# Substitutions in an antibody Fv against a nuclear transport factor 2 family protein

An arginine on a helix, surrounded by small and nonpolar side chains, is the most distinctive residue of this site. The target is a nuclear transport factor 2 family protein from Pseudomonadota. All structures and binding effects here are computed, not measured.

Target sequence: MNESANVEMVQRLYADFGRGDIPPILAALDPKVEWINAGSNIITYAGTRHGSAQAREFFATLDASVEVRTFEPREYIAQGDRVVALGRWTGRVKATGREYASDWAMAWTIRNGRVTAFRSYEDTEAMAAAFTA

Starting Fv: VH: DVQLQESGPSLVKPSQTLSLTCSVTGDSINISFWSWIRKFPGNRLEYMGYVTRSGGTEYNPSLKSRISITRDTSKNQYYLDLNSVTTEDTATYYCANIFSNYWGQGTLVTVSA VL: DIVLTQSPATLSVTPGNSVSLSCRASQSDYTAYHWYQQKSHESPRLLIKYDDIRASGIPSRFSGSGSGTDFTLSINSVETEDFGMYFCQQDSGIFFTFGGGTKLEIK

Co-folded model of the target and the binder:
């Protein structure tokens, strides 16, 4: 268990996301990963997903639904096998044309060099409003 | 819309390298697994592998020693090289992004002396 | 290595009847399964994604179900346009395997 190594891993995953390079992110996931994005059904990418193939569906849905303008991890807190990142993102919902901005937190669980759980937290009221026509 | 088209030789001799090109037209897919799939004469499908926009690859383990998938983003093309072919490599080859349901029309490649 | 066994290899059916096509995996993982149709002289067509979600434009007579190692494609009231090959595909996120296929043919 190495908290510094876990933070560095999460930082690499965010760098991969920033480049749009999703396969390395998926390769880092445990086959039984729990992948959770909070929000109601109006937020198209929200929901609970099991395994790497369903986690890929999150990334595909996100890309189809929003134009991410900025994605900014700011702070990292680690304890044991958990990493919590805090940050902010901005963008535009493609279907509505509405702009959004949200602070976020993302909780990562890393065991044996693999992500076993991911959960995002964000301003789901702001996101739901942006998805509303 | 996105269109994919295979091009390359229809006949390759055993022990040579089979080389195919996939040309992609239309708006690009932001998350893309640029894939090659082949269909054998018995109607069996085999997923061969993919390349990503950043150049990352994953290959079917049965082909890993002799397959290479590359891309040229400036031309919006990606390529299959399959080394040391035998008659068992005779198949219809498809380029595809199967998760977005974009498929080329397929090109038959016969490996024959 | 995961092995997908599709059964039956050939299924003869009279149009209007309903059928079920089976796909069985040699191992149970938290993976996804997709179903494809391939008619003569056409490229494969995605029917069902992520076990039970119909792809865009696919008629409601097609449905997918299953969990663990056993997955089923159901076609209610088969139409003459439905004859052809059907493939399941196991998807681990970064590795993909096709089943051997089921041929659906007119009885």
């Amino acid at each position: 268990m190495n908290e510094s190594a876990n933070v560095e891993m999460v930082q690499r995953l965010y760098a991969d996301f920033g480049r749009g390079d999703i396969p390395p992110i998926l390769a880092a996931l445990d086959p039984k990963v729990e992948w959770i994005n909070a929000g109601s059904n109006i937020i198209t990418y929200a929901g609970t997903r099991h395994g790497s193939a369903q986690a890929r569906e999150f990334f595909a849905t996100l890309d189809a639904s929003v134009e991410v303008r900025t994605f900014e991890p700011r702070e990292y807190i680690a304890q044991g096998d958990r990493v919590v990142a805090l940050g902010r993102w901005t963008g535009r919902v493609k279907a509505t044309g509405r702009e959004y901005a949200s602070d976020w937190a993302m909780a990562w669980t890393i065991r044996n060099g693999r992500v076993t759980a991911f959960r995002s937290y964000e301003d789901t009221e702001a996101m739901a409003a942006a998805f509303t026509a | 819309d996105v269109q994919l088209q295979e091009s390359g030789p229809s006949l390759v001799k055993p022990s040579q390298t089979l080389s195919l090109t996939c040309s992609v037209t239309g708006d690009s897919i932001n998350i893309s697994f640029w894939s090659w799939i082949r269909k054998f004469p018995g109607n069996r499908l085999e997923y061969m592998g993919y390349v990503t926009r950043s150049g990352g690859t994953e290959y079917n383990p049965s082909l890993k020693s002799r397959i290479s998938i590359t891309r040229d983003t400036s031309k919006n093309q990606y390529y299959l090289d399959l080394n040391s072919v035998t008659t068992e490599d005779t198949a219809t080859y498809y380029c595809a992004n199967i998760f977005s349901n974009y498929w080329g029309q397929g090109t038959l490649v016969t490996v024959s002396a | 290595d995961i092995v997908l066994t599709q059964s039956p290899a050939t299924l003869s059916v009279t149009p209007g009847n309903s059928v079920s096509l089976s796909c069985r995996a040699s191992q149970s993982d938290y993976t996804a399964y997709h179903w494809y149709q391939q008619k003569s002289h056409e490229s494969p067509r995605l029917l069902i994604k992520y076990d039970d979600i119909r792809a865009s434009g696919i008629p409601s007579r097609f449905s997918g179900s299953g969990s663990g190692t056993d997955f089923t494609l159901s076609i209610n009231s088969v139409e003459t346009e439905d004859f052809g090959m059907y493939f399941c595909q196991q998807d681990s996120g970064i590795f993909f395997t096709f089943g051997g296929g089921t041929k659906l043919e007119i009885k």

Numbering runs sequentially along each chain, without an antibody numbering scheme. Binder residues are marked heavy or light, and all others belong to the target. At the start, heavy Phe33, heavy Phe99, light Tyr50, light Asp91, light Gly93 and light Phe96 all meet that arginine, Arg56.

## Round 1: light A32L

The model predicts impaired binding for light A32L. Light Ala32, in CDR-L1, only grazes Ala53, and with leucine the Fv has no reliable placement. The branched side chain may be too bulky here.

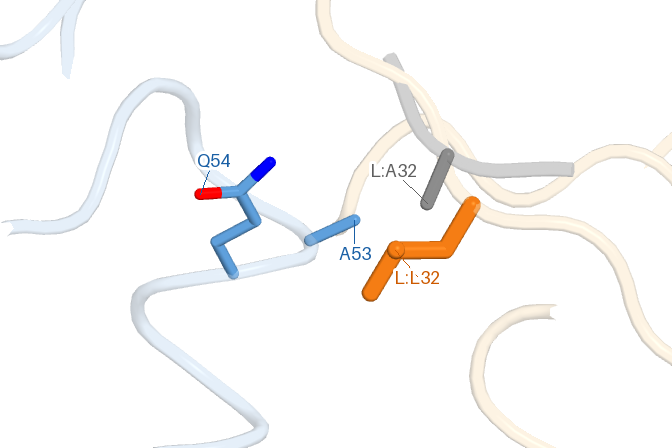
Light A32L near Ala53 and Gln54, with the old side chain gray, the new one orange and target residues blue. Dashes in these pictures mark polar contacts in a single prediction; the text counts only contacts that most of the models share.

## Round 2: light Y50D

The predicted effect of light Y50D is reduced target engagement. Light Tyr50, in CDR-L2, rests against Ala53 and Glu57 and hydrogen-bonds to Arg56. The variant yields no dependable pose, perhaps because aspartate removes the ring and brings negative charge toward Glu57.

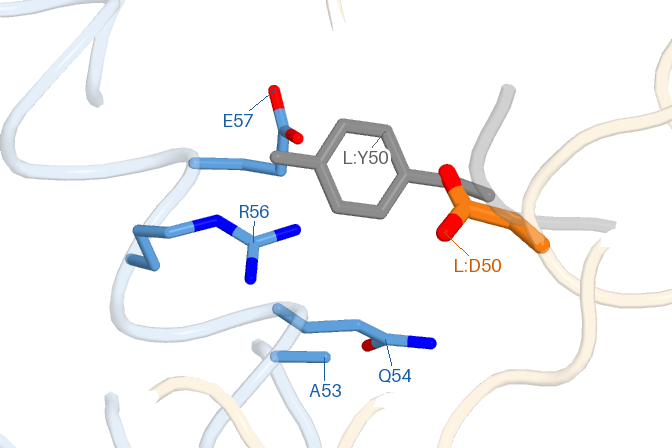
Light Y50D with Ala53, Gln54, Arg56 and Glu57.

## Round 3: heavy F99D

I'd call heavy F99D a big winner for predicted binding. Heavy Phe99, in CDR-H3, simply lies against Arg56. Aspartate keeps that contact, adds a salt bridge to it and reaches Ala60. Charge pairing probably explains the gain, and this variant becomes the running best.

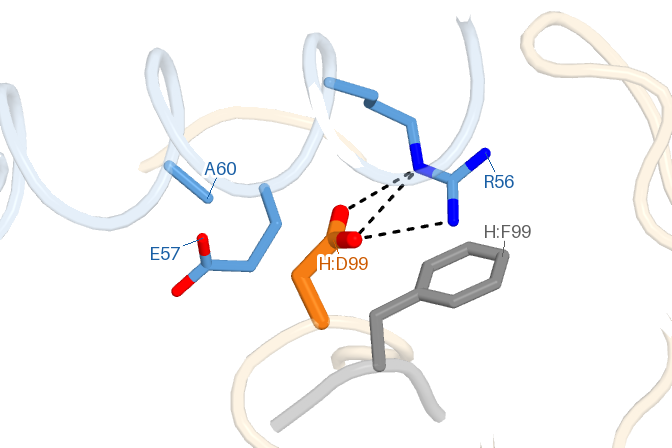
Heavy F99D with Arg56, Glu57 and Ala60, the old binder laid onto the new pose.

## Round 4: light D91I

Light D91I is likely a major setback for predicted binding. Light Asp91, in CDR-L3, touches Ala53 and forms a salt bridge with Arg56. Isoleucine cannot pair with that charge, which may be why the model finds no convincing complex.

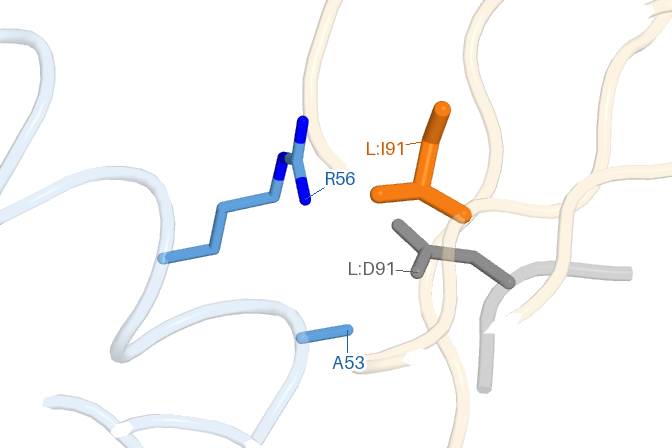
Light D91I with Ala53 and Arg56.

## Round 5: light D91N + G93F

Following light D91N + G93F, predicted binding falls sharply. In CDR-L3, asparagine removes the charge that pairs with Arg56, while phenylalanine adds bulk where light Gly93 hydrogen-bonds to Arg56 through its backbone. The pose becomes uncertain, and either substitution could be responsible.

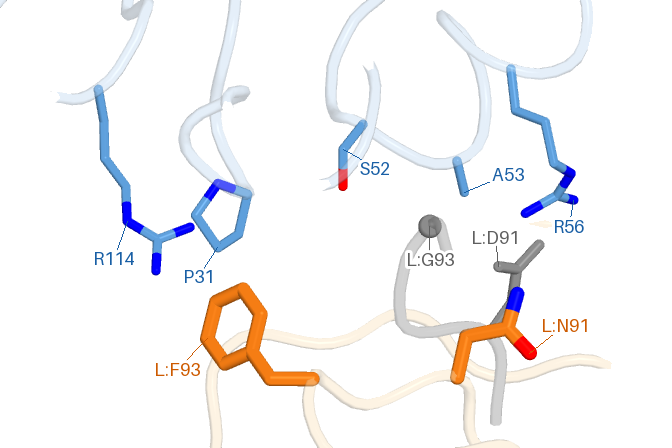
Light D91N + G93F laid onto the earlier pose, near Ser52, Ala53 and Arg56.

## Round 6: heavy R53Y

Model output for heavy R53Y indicates weaker binding. Heavy Arg53, in CDR-H2, brushes Arg19, Gly20 and Asp63. Tyrosine makes no lasting contact, and heavy Phe33 loses Ile22. Even a loosely placed positive charge may help near Asp63.

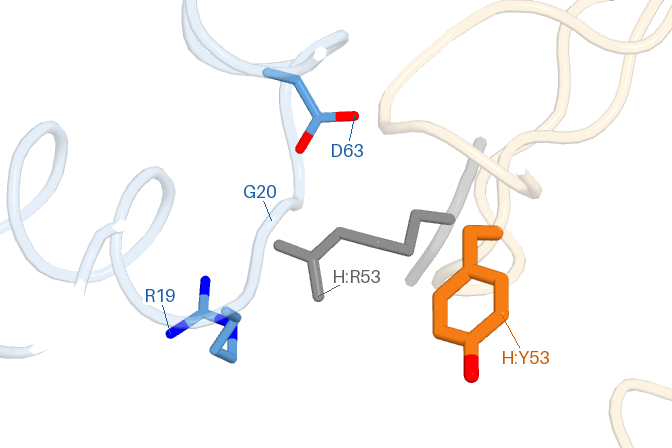
Heavy R53Y with Arg19, Gly20 and Asp63.

## Round 7: heavy F33Y

With heavy F33Y, modelled target engagement drops below the running best. Heavy Phe33, in CDR-H1, contacts Ile22, Pro23, Leu26 and Arg56, but tyrosine keeps only Pro23 and Arg56. Light Tyr50 gains a hydrogen bond to Arg56, while heavy Ile31 loses its backbone bond to Asp63 and other packing loosens. The hydroxyl seems ill suited to this nonpolar patch.

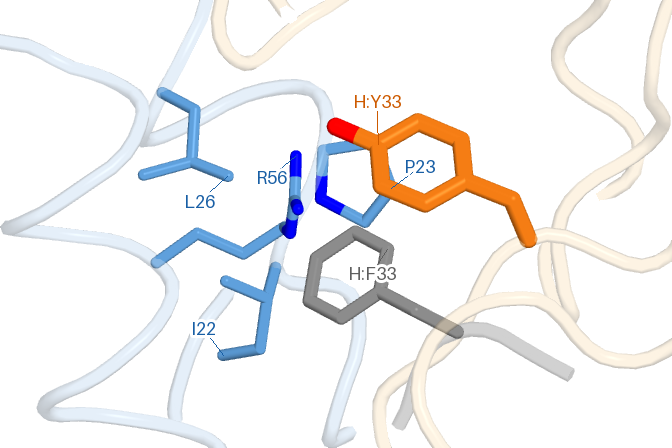
Heavy F33Y with Ile22, Pro23, Leu26 and Arg56.

## Round 8: heavy F33Y + light Y30F

I'd call heavy F33Y + light Y30F a loser for predicted binding. Heavy Tyr33 again gives up Ile22 and Leu26. In CDR-L1, light Phe30 settles against Lys32, where the tyrosine has no persistent contact in the running best, but this does not rescue the design.

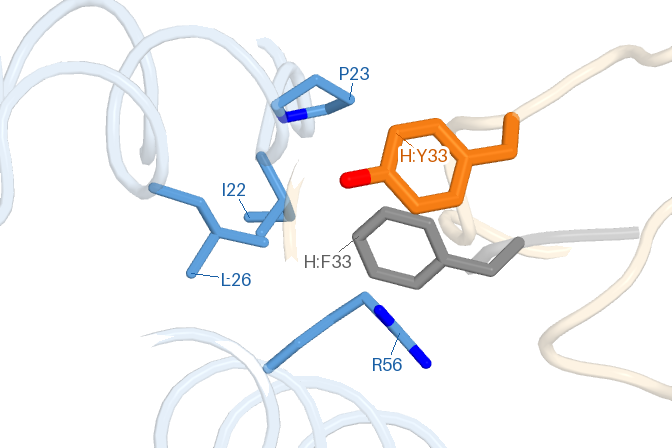
Heavy F33Y, from the paired variant, with Ile22, Pro23, Leu26 and Arg56.

## Round 9: heavy S32F

Heavy S32F is likely an improvement in predicted binding. Heavy Ser32, in CDR-H1, hardly reaches Asp63, whereas phenylalanine covers Ile22, Ala60 and Asp63. Heavy Arg53 gains a salt bridge with Asp63, and heavy Phe33 trades Ile22 for Ala60. The added contacts appear to outweigh the losses, which include the heavy Ile31 backbone bond. The substitution joins the running best.

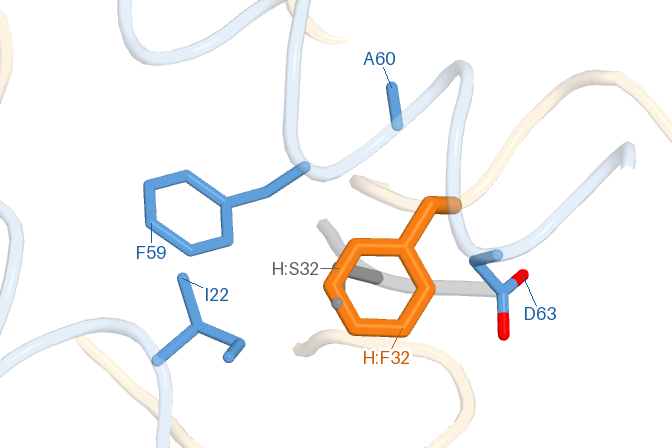
Heavy S32F with Ile22, Phe59, Ala60 and Asp63.

## Round 10: heavy S54Q

Following heavy S54Q, computed binding is essentially unaltered. Heavy Ser54, in CDR-H2, touches Gly20 and hydrogen-bonds to its backbone. Glutamine keeps only the packing, so that bond seems to contribute little. Serine stays.

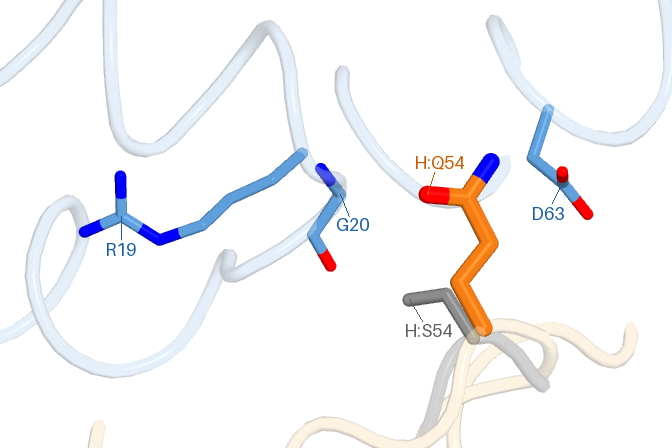
Heavy S54Q with Arg19, Gly20 and Asp63.

## Round 11: heavy F33N + D99G

The model predicts severely impaired binding for heavy F33N + D99G. Asparagine removes the ring lying against Leu26, Arg56 and Ala60. Glycine removes a salt bridge to Arg56, though also an unfavorable approach to Glu57. No trustworthy pose emerges, and the two effects cannot be separated.

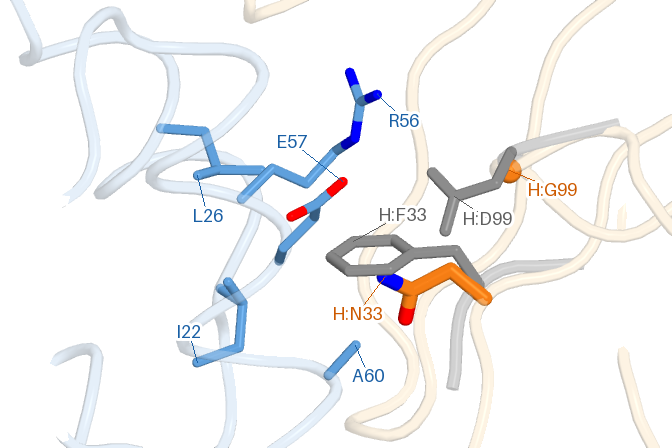
Heavy F33N + D99G laid onto the earlier pose, near Leu26, Arg56, Glu57 and Ala60.

## Round 12: light Y30F

Light Y30F leaves predicted engagement comparable to the running best. Light Tyr30 now lies against Lys32, and phenylalanine does the same, suggesting that the hydroxyl is dispensable. Tyrosine is retained.

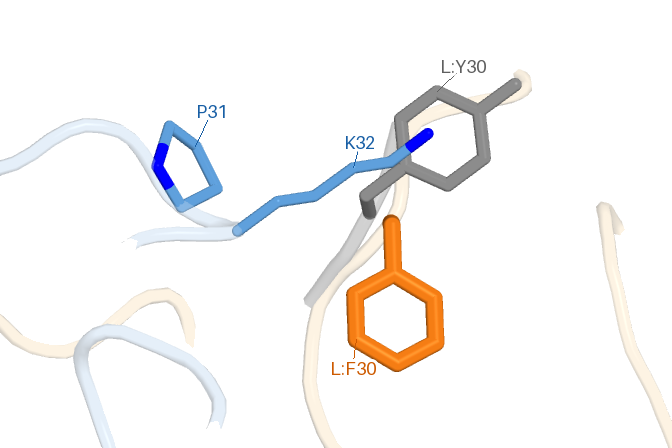
Light Y30F with Pro31 and Lys32.

## Round 13: heavy F33Y

I'd call heavy F33Y, now beside heavy Phe32, a big loser for predicted binding. Tyrosine holds Arg56 but loses Leu26 and Ala60, and light Tyr50 loses a hydrogen bond to Glu57. As before, the hydroxyl appears to shift the ring off its nonpolar partners.

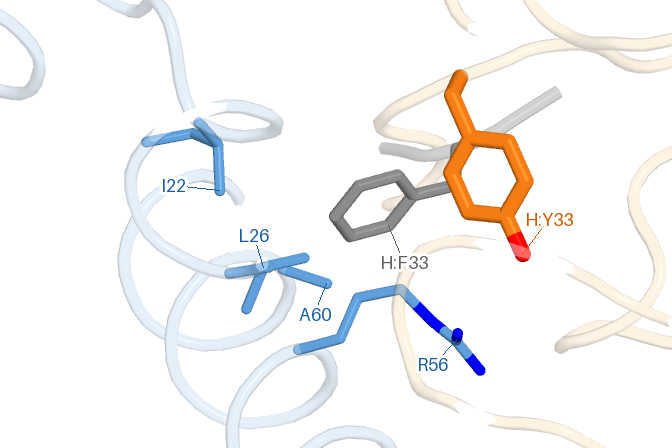
Heavy F33Y with Ile22, Leu26, Arg56 and Ala60.

## Round 14: heavy F32W + Y50K

Heavy F32W + Y50K is likely a large setback for modelled binding. Tryptophan enlarges the ring over Ile22, Ala60 and Asp63, while lysine replaces the CDR-H2 ring resting on Pro23. The model cannot place the Fv with confidence. Crowding, lost packing or both could be the cause.

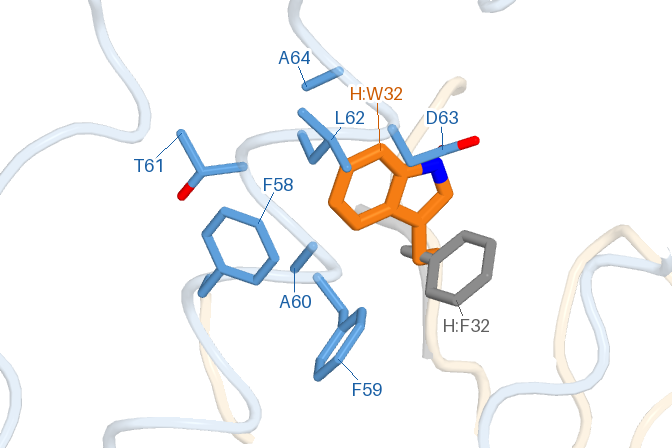
Heavy F32W, from the paired variant laid onto the earlier pose, near Ala60, Asp63 and Ala64.

## Round 15: heavy I29D + light A32P

Following heavy I29D + light A32P, predicted binding is enhanced. Heavy Ile29, in CDR-H1, skims Asp63, Ala64 and Lys94, and aspartate skims only the first two, which explains little. Light Pro32 packs against Ala53 more fully than alanine, and its compact ring may fit where leucine does not. Neither substitution is tested alone, and both enter the running best.

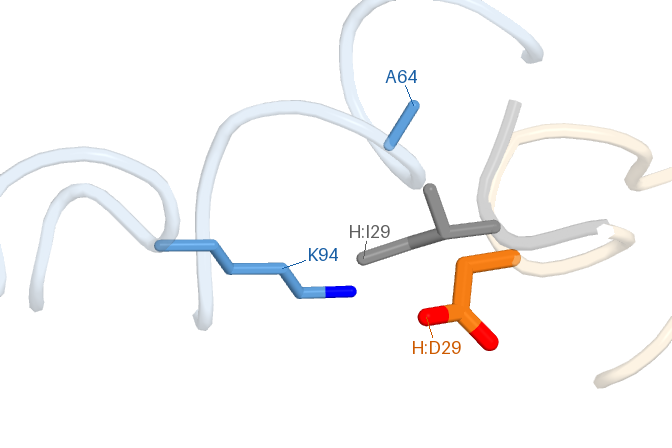
Heavy I29D, from the paired variant, with Ala64 and Lys94.

## Round 16: heavy S54D

Model output for heavy S54D shows about the same binding. Aspartate still touches Gly20, but loses the backbone hydrogen bond and sits near the like charge of Asp63, while heavy Asn30 regains contact with Ala64. As with glutamine, the position seems tolerant. Serine stays.

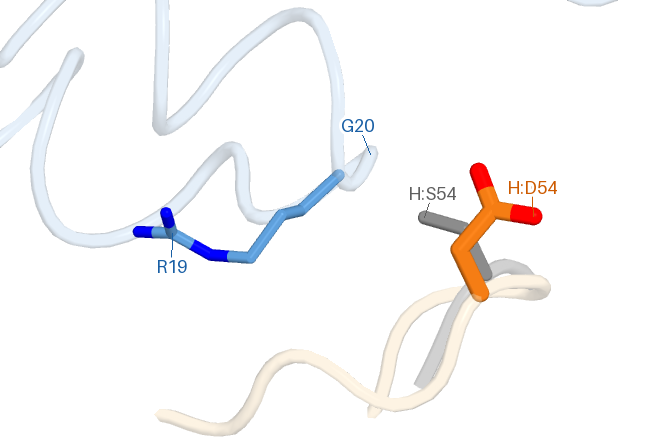
Heavy S54D with Arg19 and Gly20.

## The best design and what this target wants

The best design comes from round 15 and carries heavy I29D + S32F + F99D and light A32P. Its modelled interface is confident, and its predicted binding is far better than that of the start.

Final Fv: VH: DVQLQESGPSLVKPSQTLSLTCSVTGDSDNIFFWSWIRKFPGNRLEYMGYVTRSGGTEYNPSLKSRISITRDTSKNQYYLDLNSVTTEDTATYYCANIDSNYWGQGTLVTVSA VL: DIVLTQSPATLSVTPGNSVSLSCRASQSDYTPYHWYQQKSHESPRLLIKYDDIRASGIPSRFSGSGSGTDFTLSINSVETEDFGMYFCQQDSGIFFTFGGGTKLEIK

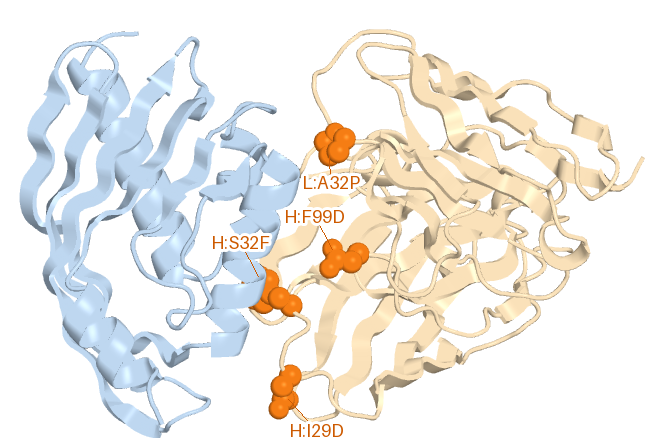
The final complex, with the target pale blue, the binder pale orange and side chains that differ from the start as orange spheres.

The predictions favor acidic side chains around Arg56. Light Asp91 forms a salt bridge to it, supported by the light Gly93 backbone and the light Phe96 ring. Aspartate is also strongly favored over phenylalanine at heavy 99, although its salt bridge is not among the final model's main contacts.

They also favor nonpolar cover for the neighboring helical surface: heavy Phe32 on Ile22 and Ala60, heavy Phe33 on Leu26 and Ala60, heavy Tyr50 on Pro23, and light Ile94 on Pro23, Leu26 and Ala27. Toward the edges, heavy Arg53 pairs with Asp63, light Tyr50 hydrogen-bonds to Glu57, and a compact residue at light 32 meets Ala53. Heavy 54 and light 30 tolerate the substitutions tried.

The predictions argue against removing the charge at light 91, adding a hydroxyl to heavy Phe33, or placing leucine at light 32, aspartate at light 50 or tyrosine at heavy 53. The pairs heavy F32W + Y50K, heavy F33N + D99G and light D91N + G93F are also disfavored, though their individual substitutions remain untested.